The target is a DUF4873 domain-containing protein from Streptomyces, and the sequence used here may be a single domain of it. Its binding site lies mostly on β-strands, where a small nonpolar patch sits among polar, acidic and basic side chains.

Target sequence: MSNYQGPATLIAGGAQIEVVATLSGGRSGPGSEWGGSVQTDSAAQDLCSSMNNNEVKLRLPDGREGDVVATSTAIGSGRLKVSGRGPMPF

Starting design, an 88-residue helical minibinder: DNPYIDNLRDAVKERDSTDIGFARDRAYDYVEENGAKGNLSLLEQSAFYDLIGESWLVRSGLEKKHAKIFIRLAKLAYRVARKLAAAA

Computed backbone of the complex, before any changes:
């Protein structure tokens, strides 16, 4: 198992949003099942709309990126659940 | 006696940023799911968010470089806790 917990950047439709990501996934298989949550202090509705309308990348501090989709939104807390698509970047 | 509260409280006492982050994430999942199912009173949910806010403040002291976002996240969690308590 690999994981990452810390600051990250969501990139959606040209916008870059500072988040704190909590991610986990398996490294042992060719399929990458990874995901977790991102936490923002921004309006989650605007971010969720951007993620639904655009390809979304999550950039880690070392510059590696992974593709993500939103799988649910949290009520009023600024937290979004995300699922990874493609290679795990951590 | 709730393991999600206890585990997050323990992680905060240990002051390990990664352990706090994962324990906090599990607590968020639990309170969101069980609040939606009606398994938690509004006051119980508020208590989860108070602890979550504390965990963000502790994180801000552990990682000064990013303290501003952690403090903002703590304030958000406390605001949620207060709204829940007021509605109880």
């Amino acid at each position: 198992m690999s994981n990452y917990q810390g600051p990250a950047t969501l990139i959606a439709g040209g916008a870059q949003i500072e988040v704190v990501a909590t991610l986990s996934g398996g490294r042992s298989g060719p399929g990458s099942e990874w995901g977790g949550s991102v936490q923002t202090d921004s309006a989650a509705q605007d971010l969720c709309s951007s993620m639904n309308n655009n390809e979304v990348k999550l950039r880690l501090p070392d510059g590696r990126e992974g593709d993500v989709v939103a799988t649910s939104t949290a009520i009023g807390s600024g937290r979004l659940k995300v699922s990874g698509r493609g290679p795990m970047p951590f | 006696d709730n393991p999600y509260i206890d585990n997050l409280r323990d992680a905060v006492k240990e002051r390990d940023s990664t352990d706090i982050g994962f324990a906090r994430d599990r607590a968020y999942d639990y309170v969101e799911e069980n609040g939606a199912k009606g398994n938690l009173s509004l006051l119980e949910q508020s208590a989860f968010y108070d602890l979550i806010g504390e965990s963000w403040l502790v994180r801000s002291g552990l990682e000064k470089k990013h303290a501003k976002i952690f403090i903002r996240l703590a304030k958000l969690a406390y605001r949620v806790a207060r709204k829940l308590a007021a509605a109880a």

Every structure and outcome described here is computed, not measured. Each variant makes replacements in the binder and is compared with the running best, initially the starting design.

In that design, helix 2 sets Phe22 against target Asn3, Gln5, Thr22 and Leu23, and directs Asp25, Asp29 and Glu32 toward target Arg79. Binder Trp56 on helix 3 joins Ile69, Phe70 and Leu73 on helix 4 around target Val20, while binder Arg72 pairs with target Glu18 and Asp41.

The first variant combines G21A, E32Q and I69V, and predicted affinity decreases. Ala21 rests on target Gln5, but Gln32 trades the salt bridge with target Arg79 for hydrogen bonds to it and Ser77. The shorter Val69 reaches target Val20 but no longer Glu18 or Val19, and binder Arg72 loses its bridge to Glu18. Reduced charge pairing and packing may both contribute.

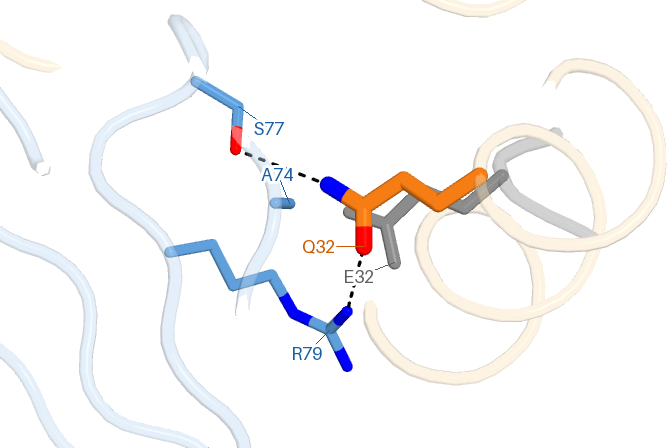
E32Q beside target Ala74, Ser77 and Arg79, with the old side chain gray, the new one orange and target residues blue. The close-ups each come from a single predicted structure, whose polar contacts are dashed; the text follows the consensus of the predictions, so the two can differ.

With T18V, D25Y and R72K, predicted binding is weaker. Val18 gains a backbone hydrogen bond with target Gln5. Tyr25 lies against target Gly36 and Ser37 but lacks aspartate's hydrogen bond to Ser37 and salt bridge with Arg79. Lys72, though still positive, touches target Asp41 without bridging either acid, so ion pairs disappear on both helices.

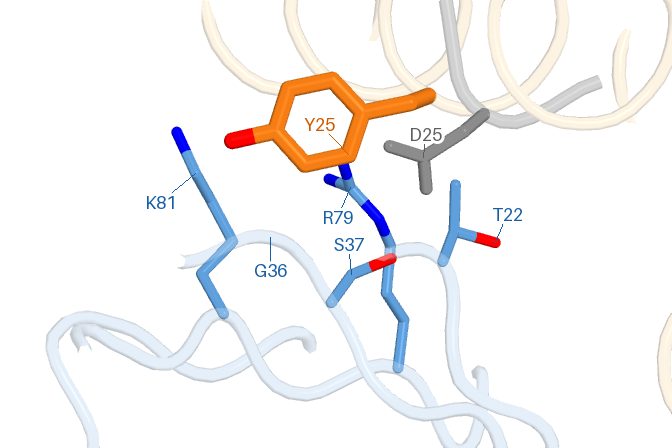
D25Y with target Thr22, Gly36, Ser37, Arg79 and Lys81.

Y28L, H66L and R72E together bring a large predicted loss. The binder cannot be placed reliably, so its new contacts are unknown. Previously, Tyr28 met target Gln39 and Arg79, and the loop residue His66 met target Pro7. Repulsion between Glu72 and the target's acids is one plausible cause.

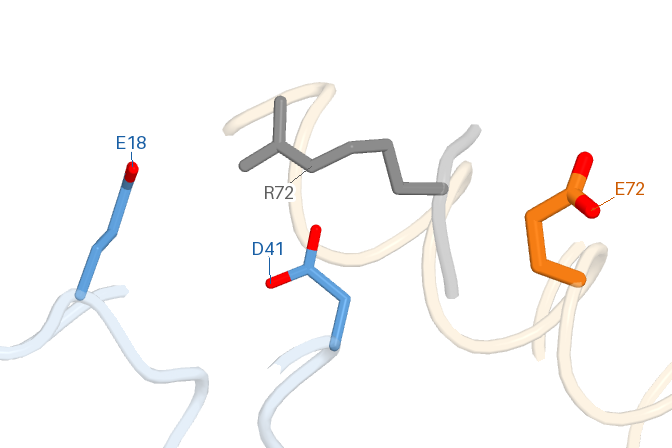
R72E near target Glu18 and Asp41, with the variant laid onto the earlier design's pose.

D25N alone leaves predicted affinity about the same and is not kept. Asparagine retains the contacts with target Thr22 and Ser37 and replaces the Arg79 salt bridge with hydrogen bonds, while binder Leu76 reaches target Asp41. Charge at position 25 thus appears dispensable if polar contacts persist.

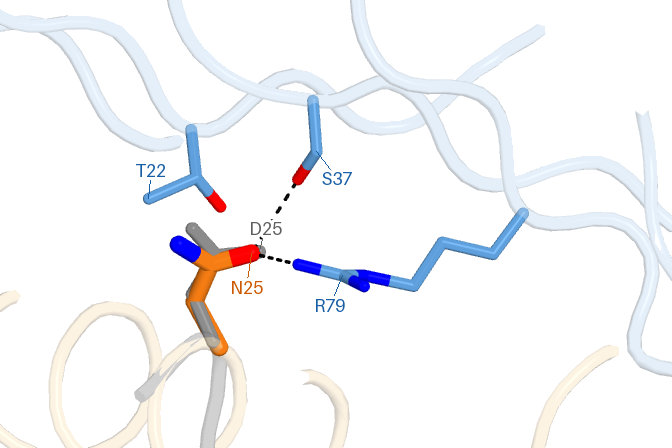
D25N with target Thr22, Ser37 and Arg79.

The D25E variant is superior by the score and becomes the running best. The longer acid keeps the same interactions with target Thr22, Ser37 and Arg79. Elsewhere, binder Thr18, Tyr49 and Leu76 gain contacts with target Gln5, Ser77 and Asp41, respectively, while binder Phe22 loses some packing and Arg59 a hydrogen bond. The benefit may come from this resettling of the interface.

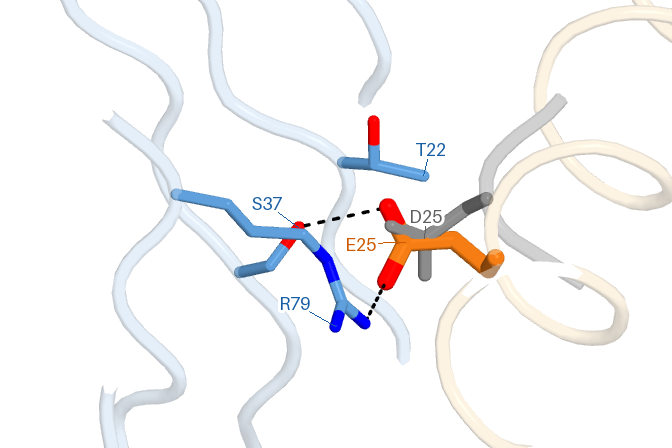
D25E with target Thr22, Ser37 and Arg79.

On this new background, W56Y decreases predicted affinity. Tryptophan covered target Val20 and Gln39, whereas tyrosine only grazes Gln39. Contacts elsewhere shift in both directions, but the smaller ring probably leaves this patch less well filled.

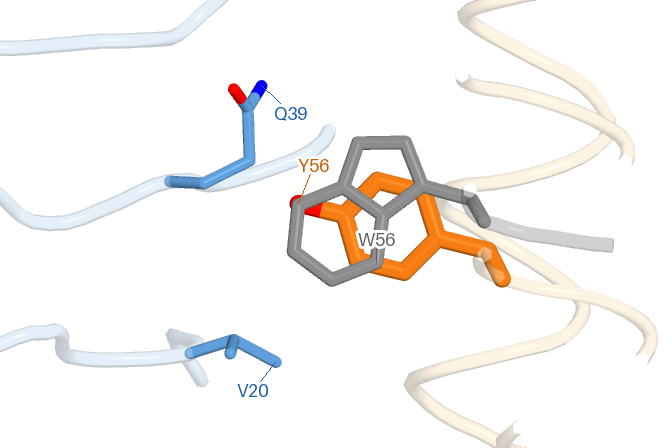
W56Y with target Val20 and Gln39.

Y49I, also on helix 3, makes predicted binding much weaker. Tyrosine leaned on target Ser77, and the variant yields no dependable pose. That contact hardly explains so large an effect; the β-branched isoleucine might also disturb the binder's own helix packing.

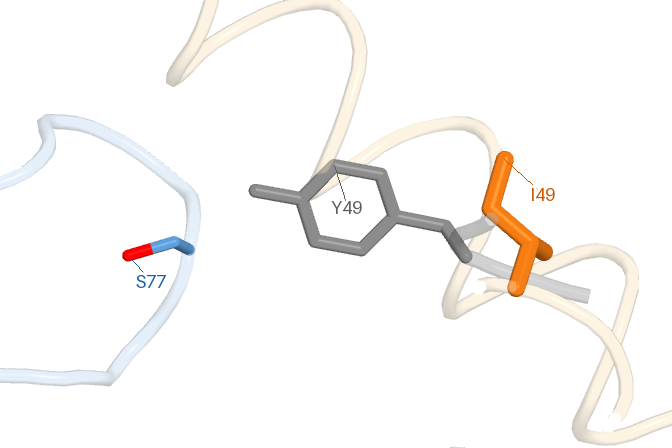
Y49I beside target Ser77.

A variant carrying E25Y, R72Y and L76T is far inferior by the score. Its placement is uncertain, but the replacements remove charges that paired with target Arg79, Glu18 and Asp41, and shorten a side chain that rested on Asp41. Their effects cannot be separated.

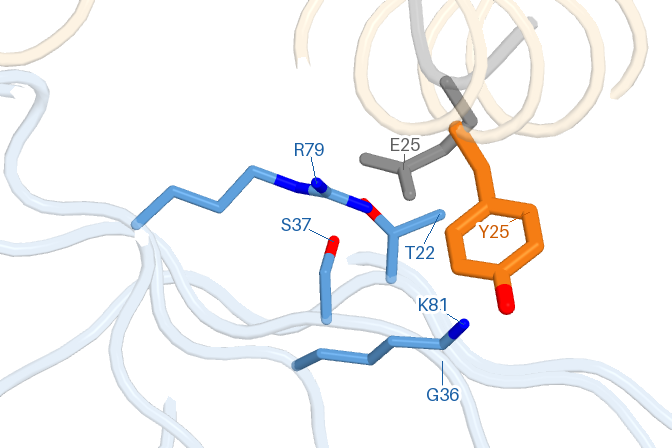
E25Y with target Thr22, Gly36, Ser37, Arg79 and Lys81.

When G21L, E25Y and I69H are combined, predicted affinity decreases sharply, and no trustworthy arrangement emerges. Gly21 lay close to target Gln5 and Thr22, so added bulk there and at position 25 may crowd helix 2 against the strands. His69 also brings polarity to a position that covered target Val19 and Val20.

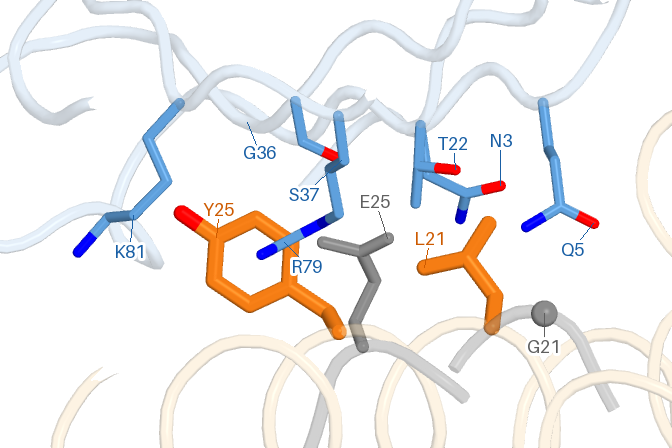
E25Y and G21L with target residues including Gln5, Thr22, Ser37 and Arg79.

G21S, W56L and H66W produce a large predicted loss, again without a well-defined complex. The variant shrinks the side chain over target Val20 and enlarges those near target Gln5 and Pro7, which could spoil the match in shape.

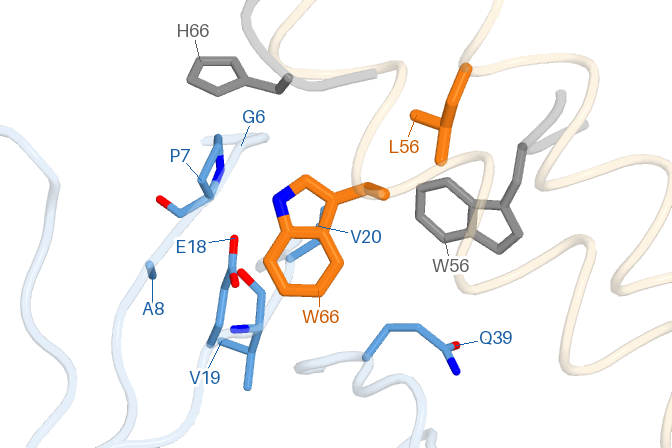
H66W and W56L near target Pro7, Val20 and Gln39, with the variant laid onto the earlier design's pose.

With D29N, R72L and L76Y, predicted binding is far weaker. Asp29 formed salt bridges with target Arg79 and Lys81, whereas Asn29 only hydrogen-bonds to Arg79. Leu72 gives up the bridges to target Glu18 and Asp41. Tyr76 spreads over target Asp41, Ser42 and Ser77 and bonds to the Gly76 backbone, apparently too little to offset the missing ion pairs.

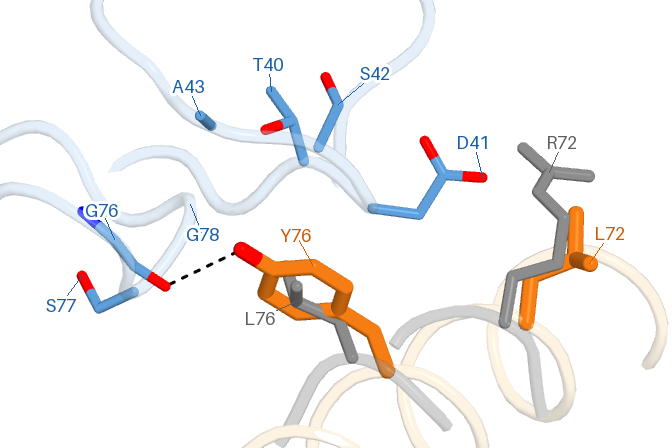
L76Y and R72L with target residues including Asp41, Ser42, Gly76 and Ser77.

E25D, L51A and R59Q together give a predicted gain, and all three pass into the running best. The restored Asp25 keeps glutamate's interactions and adds a backbone hydrogen bond with target Arg79. On helix 3, Gln59 hydrogen-bonds to target Gln5, whose backbone arginine had bound, while position 51 has no steady target contact before or after. Binder Phe22 gains packing on target Thr22, Leu23 and Ser24, as binder Thr18 and Tyr49 lose their contacts. No single replacement can be credited.

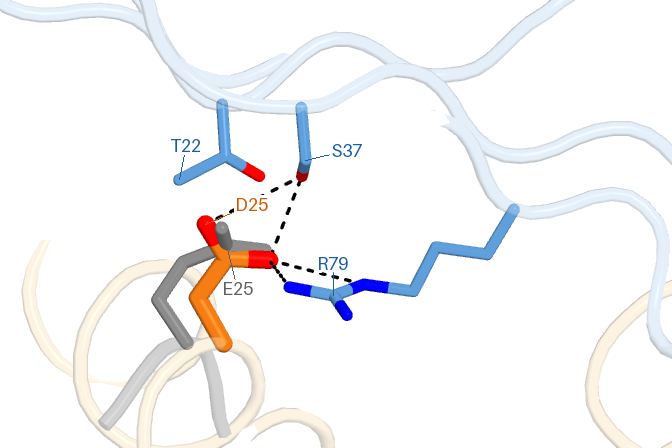
E25D with target Thr22, Ser37 and Arg79.

L76F, on helix 4, is about level by the score, so leucine stays. Phenylalanine retains the contact with target Asp41 and extends to Ser77, but covering more of these polar loop residues seems to add little.

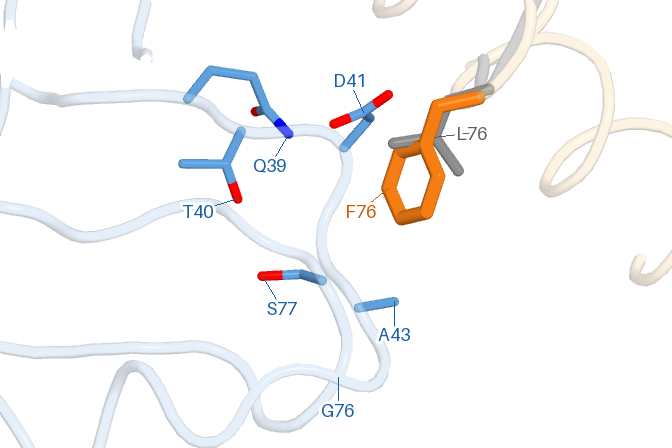
L76F with target residues including Asp41 and Ser77.

D25E is applied to the current running best, and predicted affinity decreases. Glutamate keeps the salt bridge with target Arg79 but loses the backbone hydrogen bond, and binder Phe22 withdraws from target Thr22 and Leu23. Since the same replacement helped earlier, the preferred length here appears to depend on binder position 51, 59 or both.

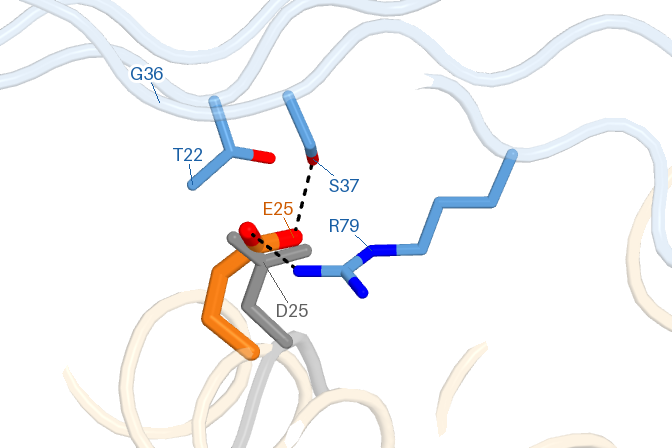
D25E with target Thr22, Gly36, Ser37 and Arg79.

I69M results in a predicted loss. Methionine touches target Glu18, Val19 and Val20 as isoleucine did, yet binder Arg72 loses its bridge to Glu18, and binder Tyr28 its hydrogen bond to target Gln39. The branched, less flexible isoleucine may seat the binder more precisely.

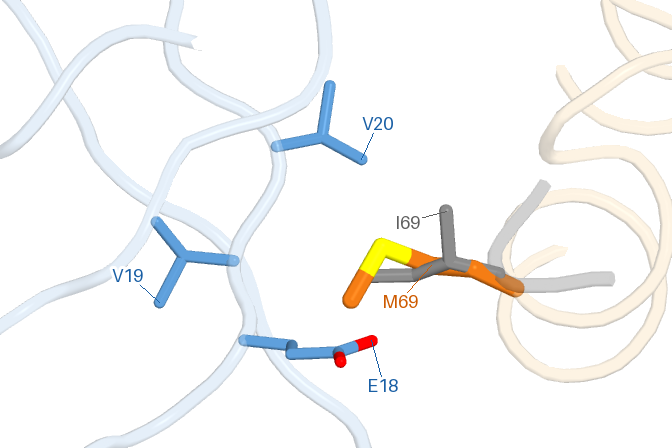
I69M with target Glu18, Val19 and Val20.

At the same position, I69H makes predicted binding much weaker. Histidine meets the same target residues, but binder Arg72 again loses its pairing with target Glu18, and binder Leu73 leaves target Thr40. A polar ring probably suits the valines poorly, although the contacts do not fully explain the size of the drop.

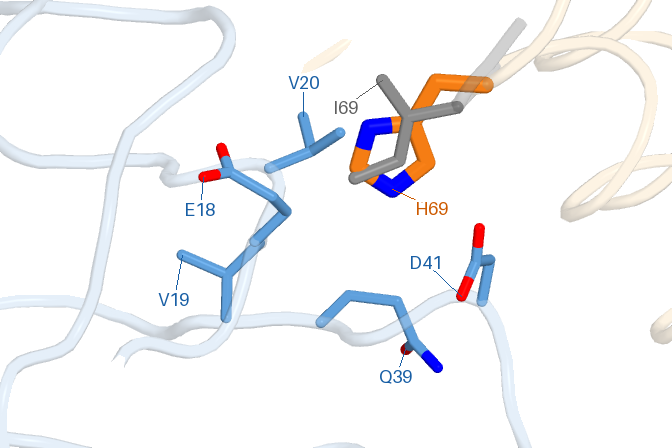
I69H with target Glu18, Val19, Val20, Gln39 and Asp41.

The combination of D25N, I69R and R72N is far inferior by the score. Arg69 preserves the packing, pairs with target Glu18 and bonds to the backbone of target Ala8 and Val19. However, Asn72 exchanges its salt bridges for a hydrogen bond to target Asp41, and Asn25 loses the ion pair with target Arg79. As D25N was tolerated earlier, the helix 4 replacements are the likelier cause.

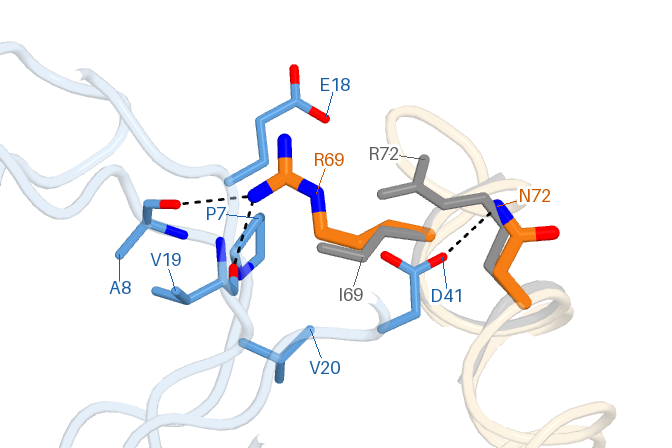
I69R and R72N with target residues including Ala8, Glu18, Val19 and Asp41.

Y28A leaves predicted binding essentially unchanged and is not carried forward. Alanine still touches target Arg79 but cannot hydrogen-bond to Gln39, suggesting that this bond from helix 2 contributes little.

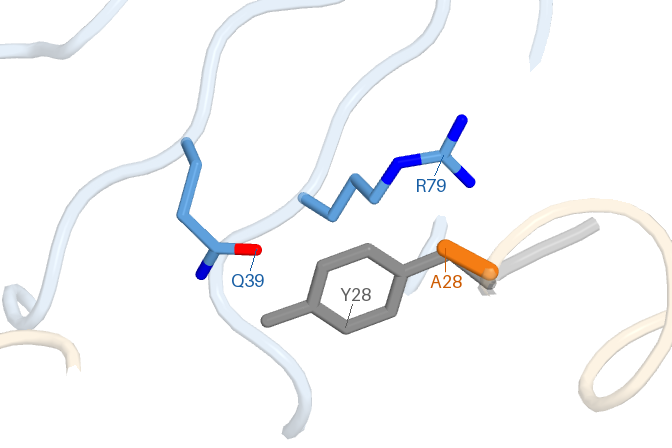
Y28A with target Gln39 and Arg79.

With S17L on helix 2, predicted affinity decreases. Serine and leucine alike only brush target Gln5, so local contacts offer no explanation. Binder Thr18 and Arg24 gain contacts with target Asn3 and Gln5, while binder Tyr28 loses its bond to target Gln39 and Leu73 its packing on target Thr40, perhaps reflecting a shift of the whole binder.

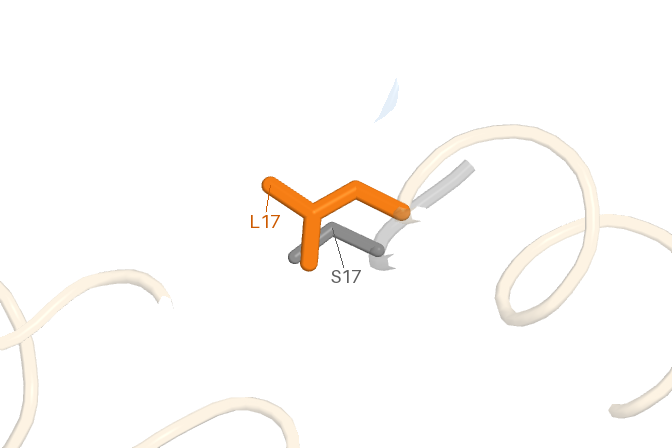
S17L, with no target residue close enough to be drawn.

The best design overall is the variant made by E25D, L51A and R59Q. Because position 25 has returned to aspartate, it differs from the start only by L51A and R59Q. Its predicted binding is nevertheless far stronger, and its interface is modelled with confidence.

Final sequence: DNPYIDNLRDAVKERDSTDIGFARDRAYDYVEENGAKGNLSLLEQSAFYDAIGESWLVQSGLEKKHAKIFIRLAKLAYRVARKLAAAA

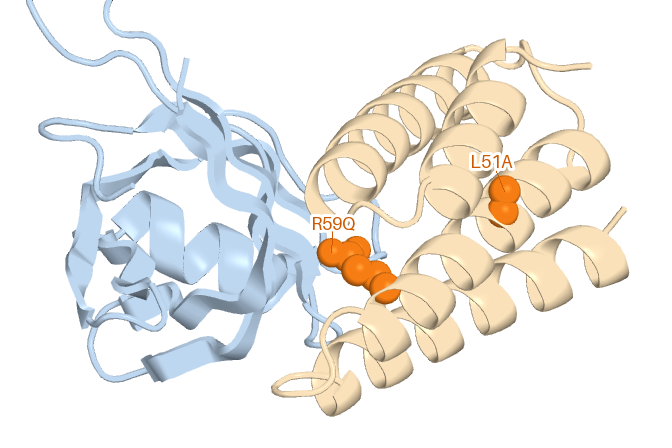
The whole final complex, with the target pale blue, the binder pale orange and side chains that differ from the start as orange spheres.

Against this target, the predictions favor a nonpolar center flanked by complementary charges. Binder Trp56, Ile69, Phe70 and Leu73 surround target Val20, with a large aromatic ring preferred at 56 and isoleucine at 69. On one flank, binder Arg72 pairs with target Glu18 and Asp41; every variant replacing it fares worse, although none changes it alone. On the other, acids at binder positions 25, 29 and 32 face target Arg79, with Asp29 also reaching Lys81. Position 25 suits an acid or a small amide, and binder Phe22 covers the strand around target Leu23. Binder Ala51 and Gln59 are favored as a pair, while Y28A and L76F are tolerated.

The predictions argue against shrinking Trp56, replacing Ile69 with flexible or polar residues, and placing isoleucine at 49. Less directly, they also disfavor tyrosine at 25 and giving up the flanking salt bridges in exchange for extra contact elsewhere.